# Tuning a minibinder against a bacterial ABM domain protein

Target, a bacterial ABM domain-containing protein: MIVTVVDIYVKSEKIDEFIEATTLNHKSSVMEEGNLRFDFLQDRSKPNHFLLYEAYESEDAAAAHKKTDHYLKWKSTVESWMERPRIGTQTNVIEPSDIASWKR

Starting minibinder, 72 residues: MEGFTKAEKIEFFREAISNIEEAQKEASAAYQMLKSTGKLTPKLNKSQQGLFRELDDELQEAQARLQEALAE

Modelled complex:
Amino acid sequence: MIVTVVDIYVKSEKIDEFIEATTLNHKSSVMEEGNLRFDFLQDRSKPNHFLLYEAYESEDAAAAHKKTDHYLKWKSTVESWMERPRIGTQTNVIEPSDIASWKR
Amino acid sequence: MEGFTKAEKIEFFREAISNIEEAQKEASAAYQMLKSTGKLTPKLNKSQQGLFRELDDELQEAQARLQEALAE
């Protein structure tokens, strides 16, 4: 199981467009084989700052996500709206340690 | 990169490369500490190798994007 937290800052004039595009990406991502979470979160104090909380059953499933049509479309669409390059932090899960606790 | 000048694209991808290189340095230091202290379990080794592979892939892409911007 791999969990990645993605830190994203968008240009202020693109916030609404980013929410729309990333909502579509979320809807497709949660249907992927091996996806456990794909949470899309906005910072309450910084409206242009977002977090993606991405959980996959395996590294292979996480790698497959980056080859999907919806990911590639999302990446190309939102790239010009970024205020800075996004940063993904890969994590080791300490808790919950049981994969059944991650299943929806 | 619609709306970015050539100079802005170069700066963007240079910052991306800098971020990835810093992450690689930190990951390498953590790996060596686990190894030298005898705490590099098979699970942690697999996790660290996956992280190194992802960072290498990200670096290669960011470098390619920088070269595209420089060639404009």
């Amino acid at each position: 199981m791999i969990v990645t937290v993605v830190d994203i800052y968008v240009k202020s004039e693109k916030i609404d467009e980013f929410i729309e595009a990333t909502t579509l990406n979320h809807k497709s991502s949660v249907m992927e084989e091996g996806n456990l979470r794909f949470d899309f979160l906005q910072d309450r104090s910084k409206p242009n700052h977002f977090l993606l909380y991405e959980a996959y059953e395996s590294e292979d499933a996480a790698a497959a996500h980056k080859k999907t049509d919806h990911y590639l479309k999302w990446k190309s669409t939102v790239e010009s709206w970024m205020e800075r390059p996004r940063i993904g932090t890969q994590t080791n899960v300490i808790e919950p340690s049981d994969i059944a606790s991650w299943k929806r | 990169m619609e709306g970015f000048t050539k100079a802005e694209k170069i700066e963007f991808f240079r910052e991306a490369i800098s971020n990835i290189e810093e992450a690689q340095k930190e990951a390498s230091a953590a790996y060596q500490m686990l190894k030298s202290t005898g705490k590099l379990t098979p699970k942690l080794n697999k996790s660290q190798q996956g992280l190194f592979r992802e960072l290498d892939d990200e670096l290669q892409e960011a470098q390619a994007r920088l070269q595209e911007a420089l060639a404009e």

The binder's opening loop rests against target Lys11, Glu79 and Ser80, and its helix 1 covers a target loop bearing Met82, Arg84 and Pro85. Helix 2 forms salt bridges with target Lys66, Lys75 and Glu79, and also meets target Gln90 and Asn92.

All structures and binding changes here are computed predictions, with no measurement to confirm them. Each trial alters the reference, the best design so far. Residues belong to the binder unless marked as the target's.

## Trial 1: Leu51Met

If Leu51Met were made, binding would be expected to improve. Both side chains lie against target Gln90 from helix 2, so no new partner explains the gain, though flexible methionine may fit that surface better than branched leucine. Met51 joins the reference.

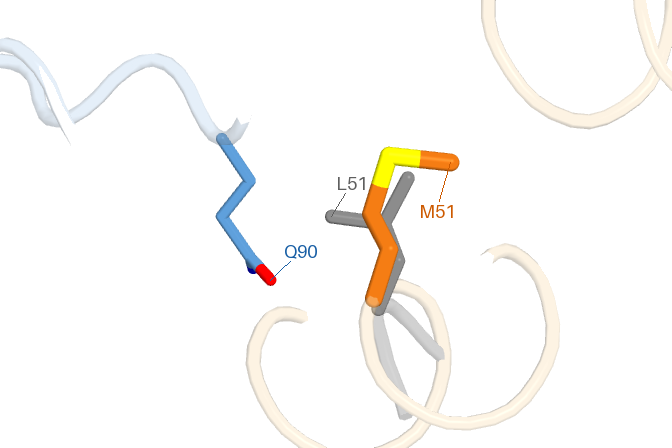
Leu51Met beside target Gln90, with the old side chain in gray, the new one in orange and the target in blue. Each close-up shows one of several predicted models, with close polar atoms joined by dashes; only those that persist from model to model count as bonds in the text.

## Trial 2: Glu54Val

Predicted binding with Glu54Val roughly holds. This helix 2 position loses its salt bridge to target Lys66 but stays against target Gln90, suggesting that the bridge adds little or that valine's packing offsets its loss. The reference keeps Glu54.

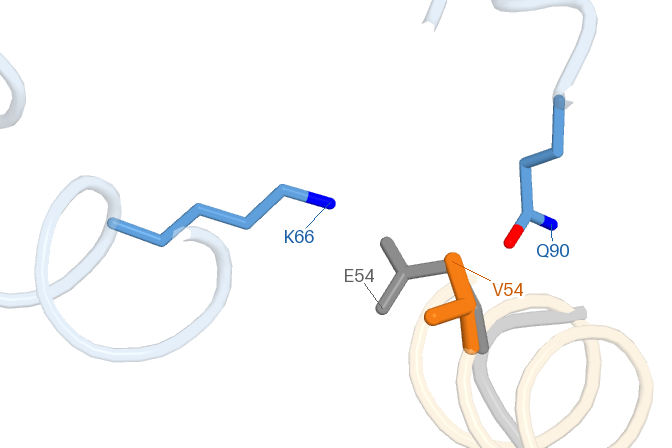
Glu54Val with target Lys66 and Gln90.

## Trial 3: Phe4Tyr, Phe12Ile and Lys46Arg

If tested together, Phe4Tyr, Phe12Ile and Lys46Arg are predicted to fall far behind the reference. Beforehand, Phe4 in the opening loop touches target Lys11 and Ser80, Phe12 in helix 1 covers target Met82, Arg84 and Pro85, and Lys46 in helix 2 grazes target Glu59. The variant cannot be placed reliably on the target, so its contacts cannot identify a culprit. All three are dropped.

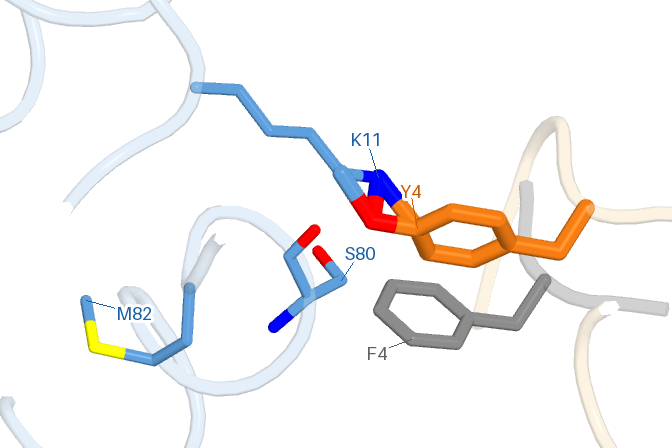
Phe4Tyr with target Lys11, Ser80 and Met82.

## Trial 4: Phe4Leu, Ser47Pro and Glu58Arg

The sequence containing Phe4Leu, Ser47Pro and Glu58Arg is predicted to bind much more loosely. In the reference, Phe4 meets target Lys11 and Ser80, Ser47 hydrogen-bonds to target Asn92, and Glu58 pairs with target Lys66. No dependable complex emerges for the variant. Proline could distort helix 2 and arginine could repel the lysine, but neither effect is isolated. Nothing is kept.

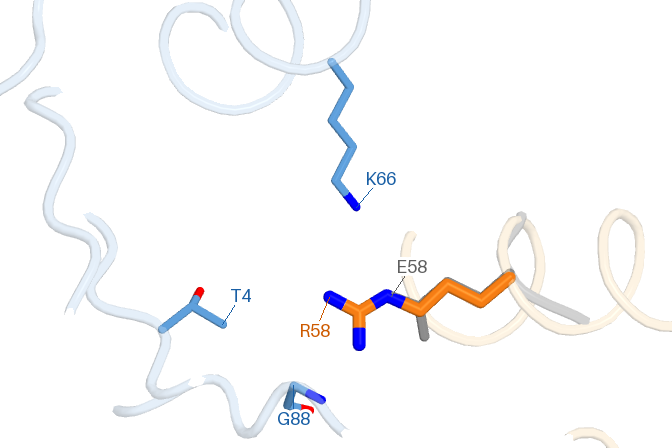
Glu58Arg overlaid on the earlier design's pose, with target Thr4, Lys66 and Gly88.

## Trial 5: Arg65Lys

Making Arg65Lys would be expected to weaken binding. Arginine forms a salt bridge from helix 2 to target Glu79, whereas lysine only brushes it. The charge is unchanged, so arginine's longer reach and broad hydrogen-bonding tip probably matter. Arg65 stays.

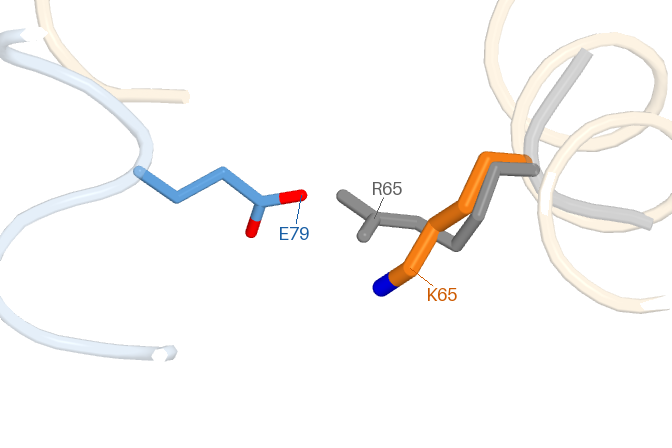
Arg65Lys with target Glu79.

## Trial 6: Ala16Met

Modelled binding with Ala16Met worsens sharply. Ala16 in helix 1 sits against target Pro85, and with methionine there the binder has no trustworthy placement. A plausible reading is that the helix passes too close to the proline ring to accommodate a long side chain. Alanine remains.

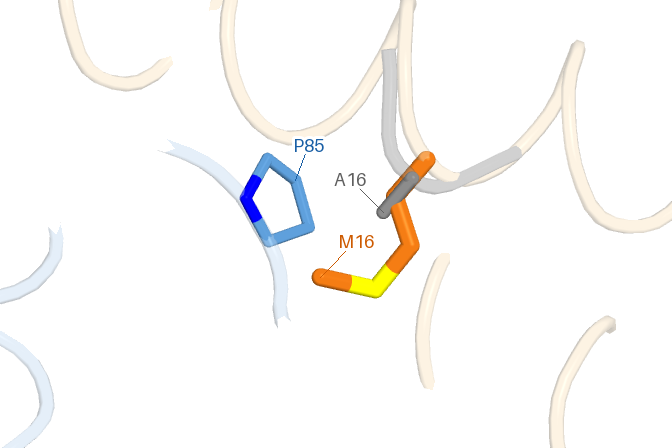
Ala16Met overlaid on the earlier design's pose, with target Pro85.

## Trial 7: Phe4Tyr, Met51His and Arg65Tyr

In a test, Phe4Tyr with Met51His and Arg65Tyr is expected to trail the reference by a wide margin. The original residues touch separate patches: Phe4 at target Lys11 and Ser80, Met51 at target Gln90, and Arg65 at target Glu79. The new arrangement is too uncertain to read. Tyrosine cannot supply Arg65's salt bridge, which may be part of the cost. The set is discarded.

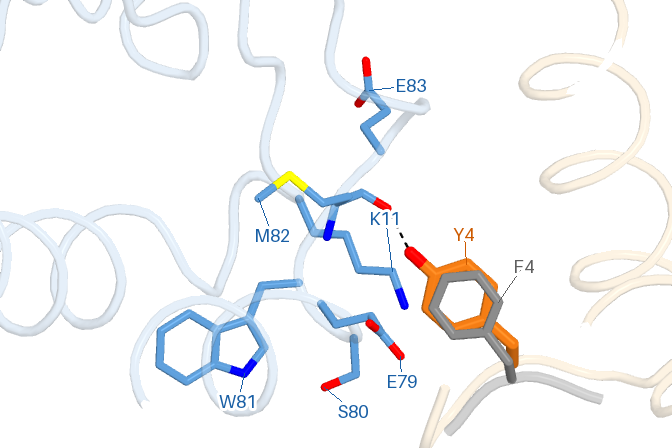
Phe4Tyr with target Lys11 and the stretch from Glu79 to Glu83.

## Trial 8: Phe12Ile

The sequence containing Phe12Ile alone is computed to bind far more weakly. Phenylalanine spans target Met82, Arg84 and Pro85, while isoleucine finds no lasting contact and the binder sits differently. The broad, flat ring appears to anchor helix 1 on this loop, and its loss could be enough to account for trial 3. Phe12 is retained.

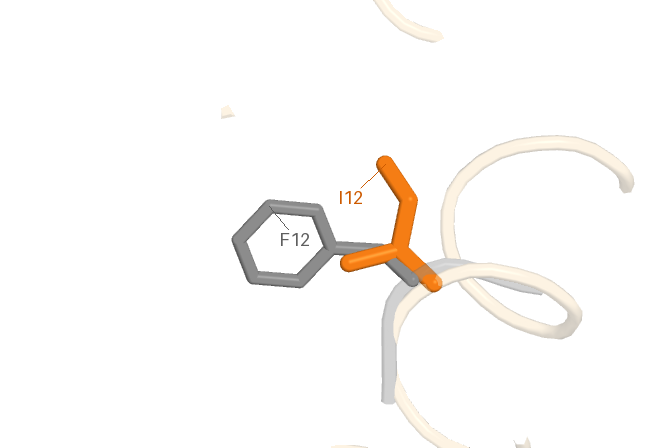
Phe12Ile with the old binder overlaid on the new pose, and no target residue near enough to draw.

## Trial 9: Glu61Asp

If Glu61Asp were introduced, predicted binding would suffer. The shorter acid preserves the salt bridge from helix 2 to target Lys75, but that lysine now lies near the binder's positively charged Arg65. Glutamate's extra carbon may allow the pairing with less strain or repulsion. The reference keeps Glu61.

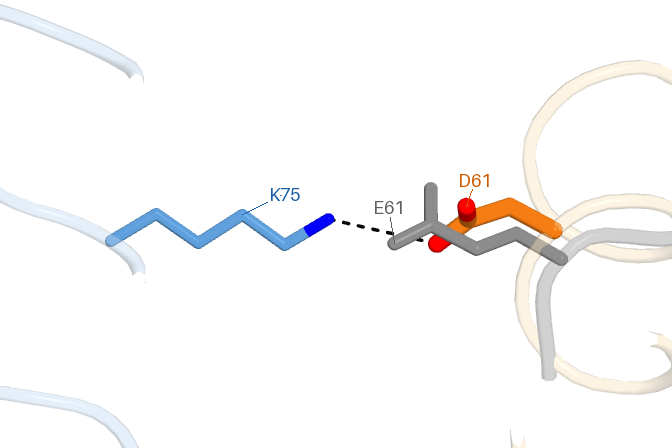
Glu61Asp with target Lys75.

## Trial 10: Glu15Ile

Computed binding with Glu15Ile declines. Both residues lean on target Pro85 from helix 1, so the contacts do not explain the loss. Isoleucine branches close to the backbone and may suit this helical position less well. Glu15 stays.

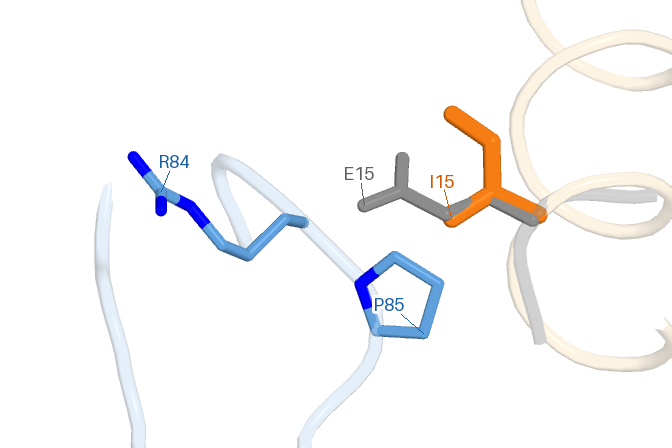
Glu15Ile with target Arg84 and Pro85.

## Trial 11: Phe4Tyr

If Phe4Tyr is tested alone, it is predicted to finish behind the reference. Tyrosine keeps the loop's contacts with target Lys11 and Ser80 and adds a hydrogen bond to the backbone of target Met82. That bond may not repay the cost of taking a hydroxyl group out of water. The replacement is set aside.

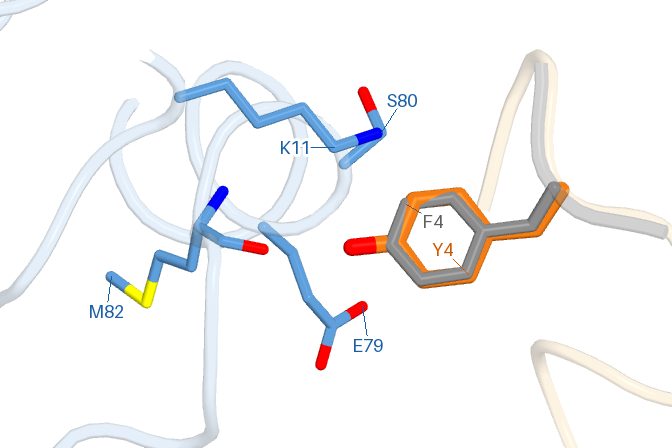
Phe4Tyr with target Lys11, Glu79, Ser80 and Met82.

## Trial 12: Leu44Pro

The sequence containing Leu44Pro is modelled as binding much more loosely. Leu44 only skims target Asn92, yet the variant has no convincing bound arrangement. Proline lacks the backbone hydrogen that helps hold a helix together, so damage to helix 2 is likelier than the loss of an important contact. Leu44 remains.

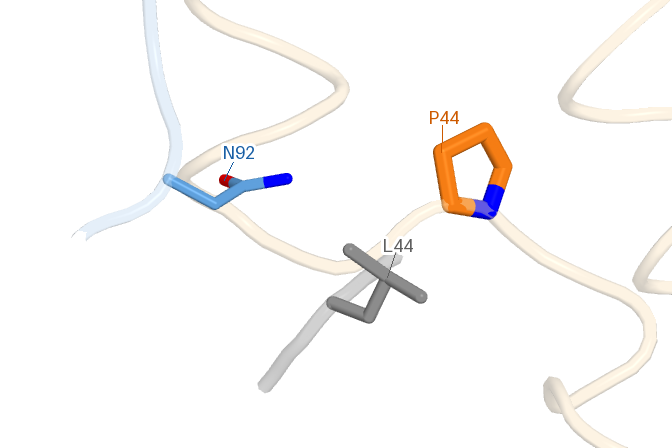
Leu44Pro overlaid on the earlier design's pose, with target Asn92.

## Trial 13: Asn19Met, Leu44Thr and Met51Arg

Making Asn19Met, Leu44Thr and Met51Arg together would be expected to compromise binding. In helix 1, Met19 settles onto target Pro85 and Ile87, which asparagine hardly reaches. Thr44 loses the faint contact with target Asn92, while Arg51 stays on target Gln90 and hydrogen-bonds to the backbone of target Gly88.

Hydrogen bonds also appear from Ser47 to target Glu59 and from Glu54 to target Gln90. These added contacts leave the decline unexplained, and none of the replacements is kept.

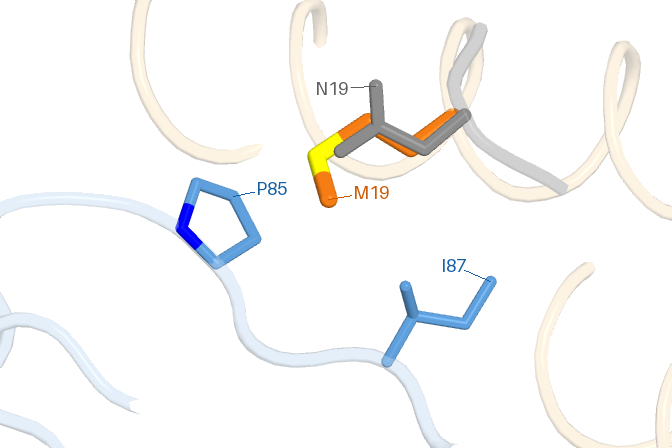
Asn19Met with target Pro85 and Ile87.

## Trial 14: Phe4Arg, Ser47Asn and Glu54Val

Predicted binding with Phe4Arg, Ser47Asn and Glu54Val improves. Position 4 trades its packing against target Lys11 and Ser80 for a hydrogen bond to the backbone of target Met82, despite bringing a positive charge near that lysine. Asn47 preserves serine's hydrogen bond to target Asn92. Val54 gives up the bridge to target Lys66 but still touches target Gln90, with which Met51 gains a backbone hydrogen bond.

Glu54Val alone makes little difference, so the gain probably involves the other replacements or the combination. All three enter the reference.

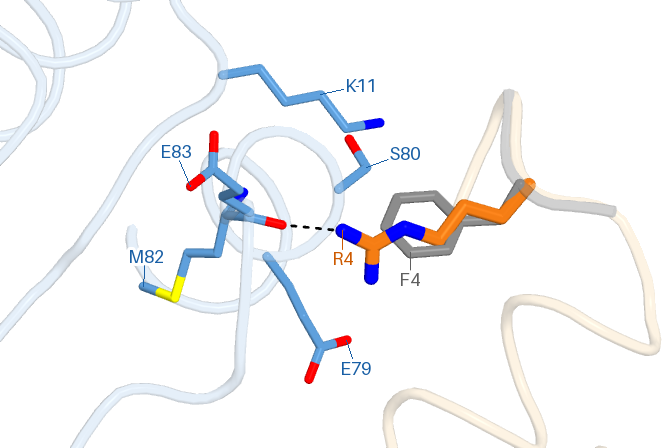
Phe4Arg with target Lys11, Glu79, Ser80, Met82 and Glu83.

## Trial 15: Leu44Ile

If Leu44Ile is tested, it is expected to come out about level with the reference. Leucine's glancing contact with target Asn92 disappears at no clear cost, supporting the idea that proline's trouble here lies in the helix backbone. The reference keeps Leu44.

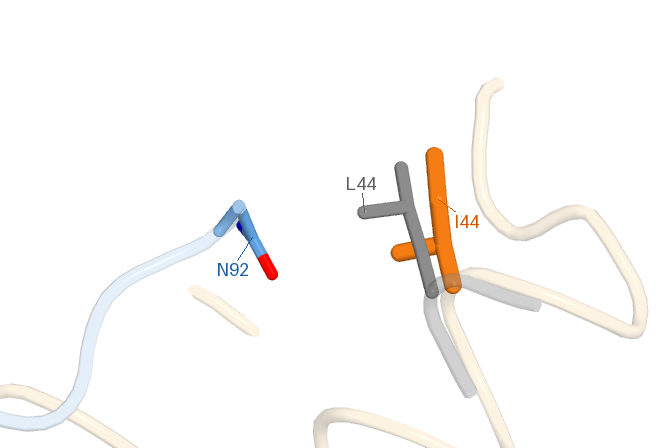
Leu44Ile with target Asn92.

## Trial 16: Ala16Lys

The sequence containing Ala16Lys is predicted to bind more loosely. Like alanine, lysine touches target Pro85, but it puts a positive charge near target Arg86, and Phe12 loses contact with target Met82. Both repulsion and crowding could contribute. Ala16 stays.

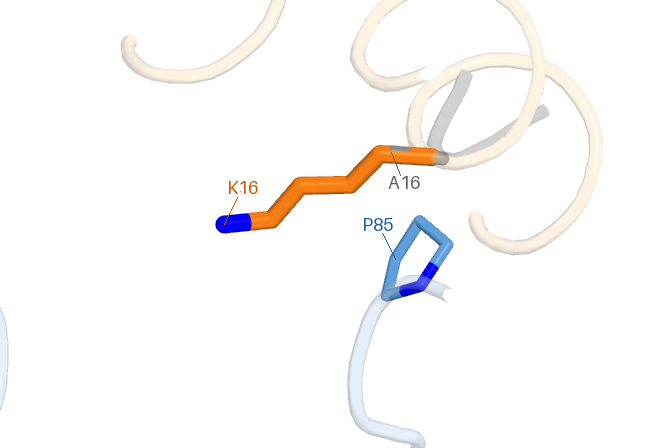
Ala16Lys with target Pro85.

## Trial 17: Arg4Leu

If Arg4Leu were made, modelled binding would be essentially untouched. Leucine removes both the hydrogen bond to target Met82 and the like-charge encounter with target Lys11, and rests on target Ser80. Met1 and the backbone of Glu2 also engage that serine, and Phe12 gains contact with target Glu79. The opening loop seems to have comparable ways of settling. Arg4 remains.

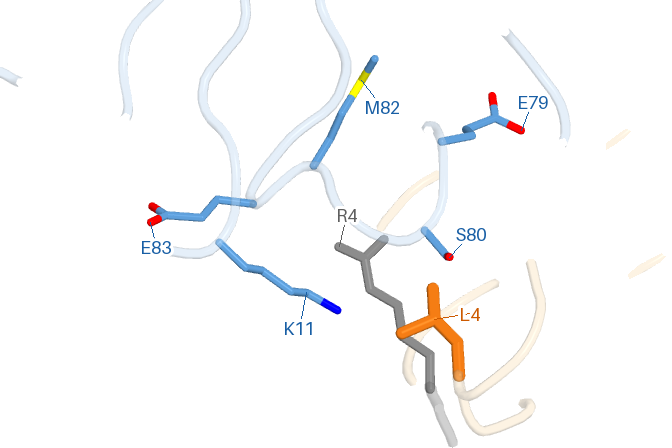
Arg4Leu with target Lys11, Glu79, Ser80, Met82 and Glu83.

## Trial 18: Ala23Gln

Computed binding with Ala23Gln strengthens. Alanine has no consistent contact with the target, whereas glutamine reaches from helix 1 to hydrogen-bond with the backbone of target Gly88, in a strand. This added link probably explains the gain, even though Arg65 now lies near the like charge of target Lys75. Gln23 joins the reference.

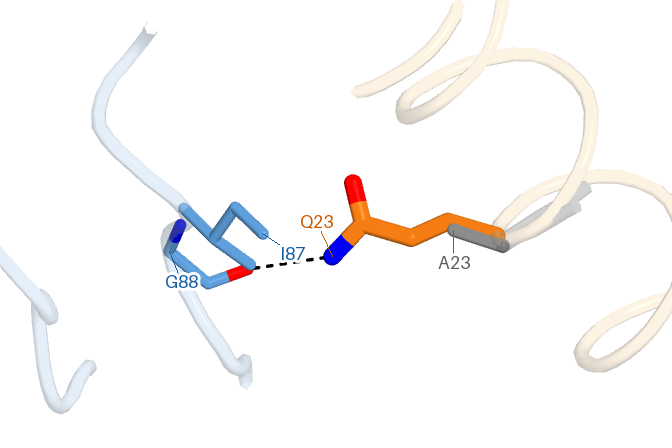
Ala23Gln with target Ile87 and Gly88.

## Trial 19: Ala16Val

In a test, Ala16Val is predicted to land behind the reference. Valine meets target Pro85 as alanine does, but is bulkier and less suited to a helix. Since methionine and lysine also lose ground here, limited room is the simplest shared explanation. Alanine is kept.

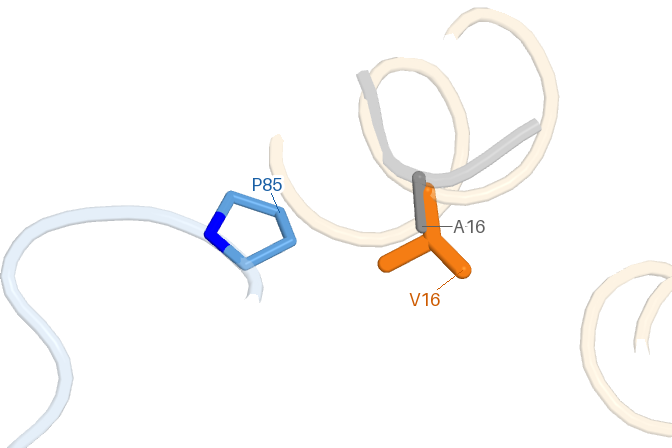
Ala16Val with target Pro85.

## The best design

The overall best comes from trial 18 and carries Phe4Arg, Ala23Gln, Ser47Asn, Leu51Met and Glu54Val. It is predicted to bind far better than the starting design, and its interface is modelled with confidence.

Final sequence: MEGRTKAEKIEFFREAISNIEEQQKEASAAYQMLKSTGKLTPKLNKNQQGMFRVLDDELQEAQARLQEALAE

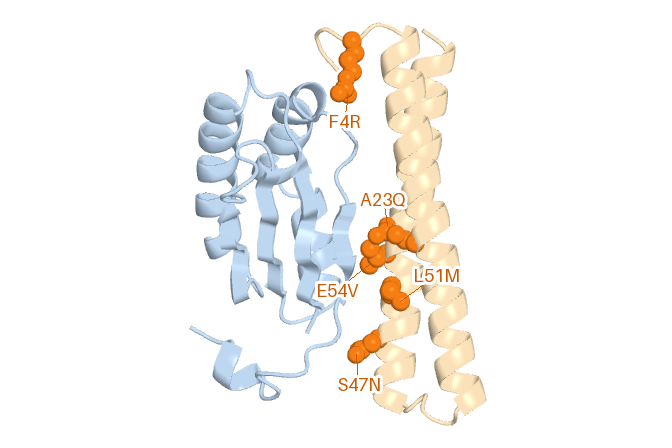
The whole final complex, with the target in pale blue, the binder in pale orange and side chains that differ from the start as orange spheres.

## What this target wants from a binder

On helix 1, the predictions favor a close fit around target Pro85: an aromatic ring at position 12, a small alanine at 16, and glutamate over isoleucine at 15. At 23, they favor glutamine, long and polar enough to bond with the backbone of target Gly88.

On helix 2, they favor methionine at 51 against target Gln90, and charged partners with sufficient reach: Glu61 for target Lys75 and Arg65 for target Glu79. The final model also pairs Glu58 with target Lys66 and Arg53 with target Glu59, though neither is tested alone. Serine or asparagine at 47 can bond to target Asn92, and position 54 accepts glutamate or valine. In the opening loop, arginine and leucine fare similarly at 4, while tyrosine trails phenylalanine.

The predictions argue against enlarging position 16, removing the ring at 12, shortening the charged residues at 61 and 65, or putting proline into helix 2. They also caution against choosing a replacement just because it adds contacts.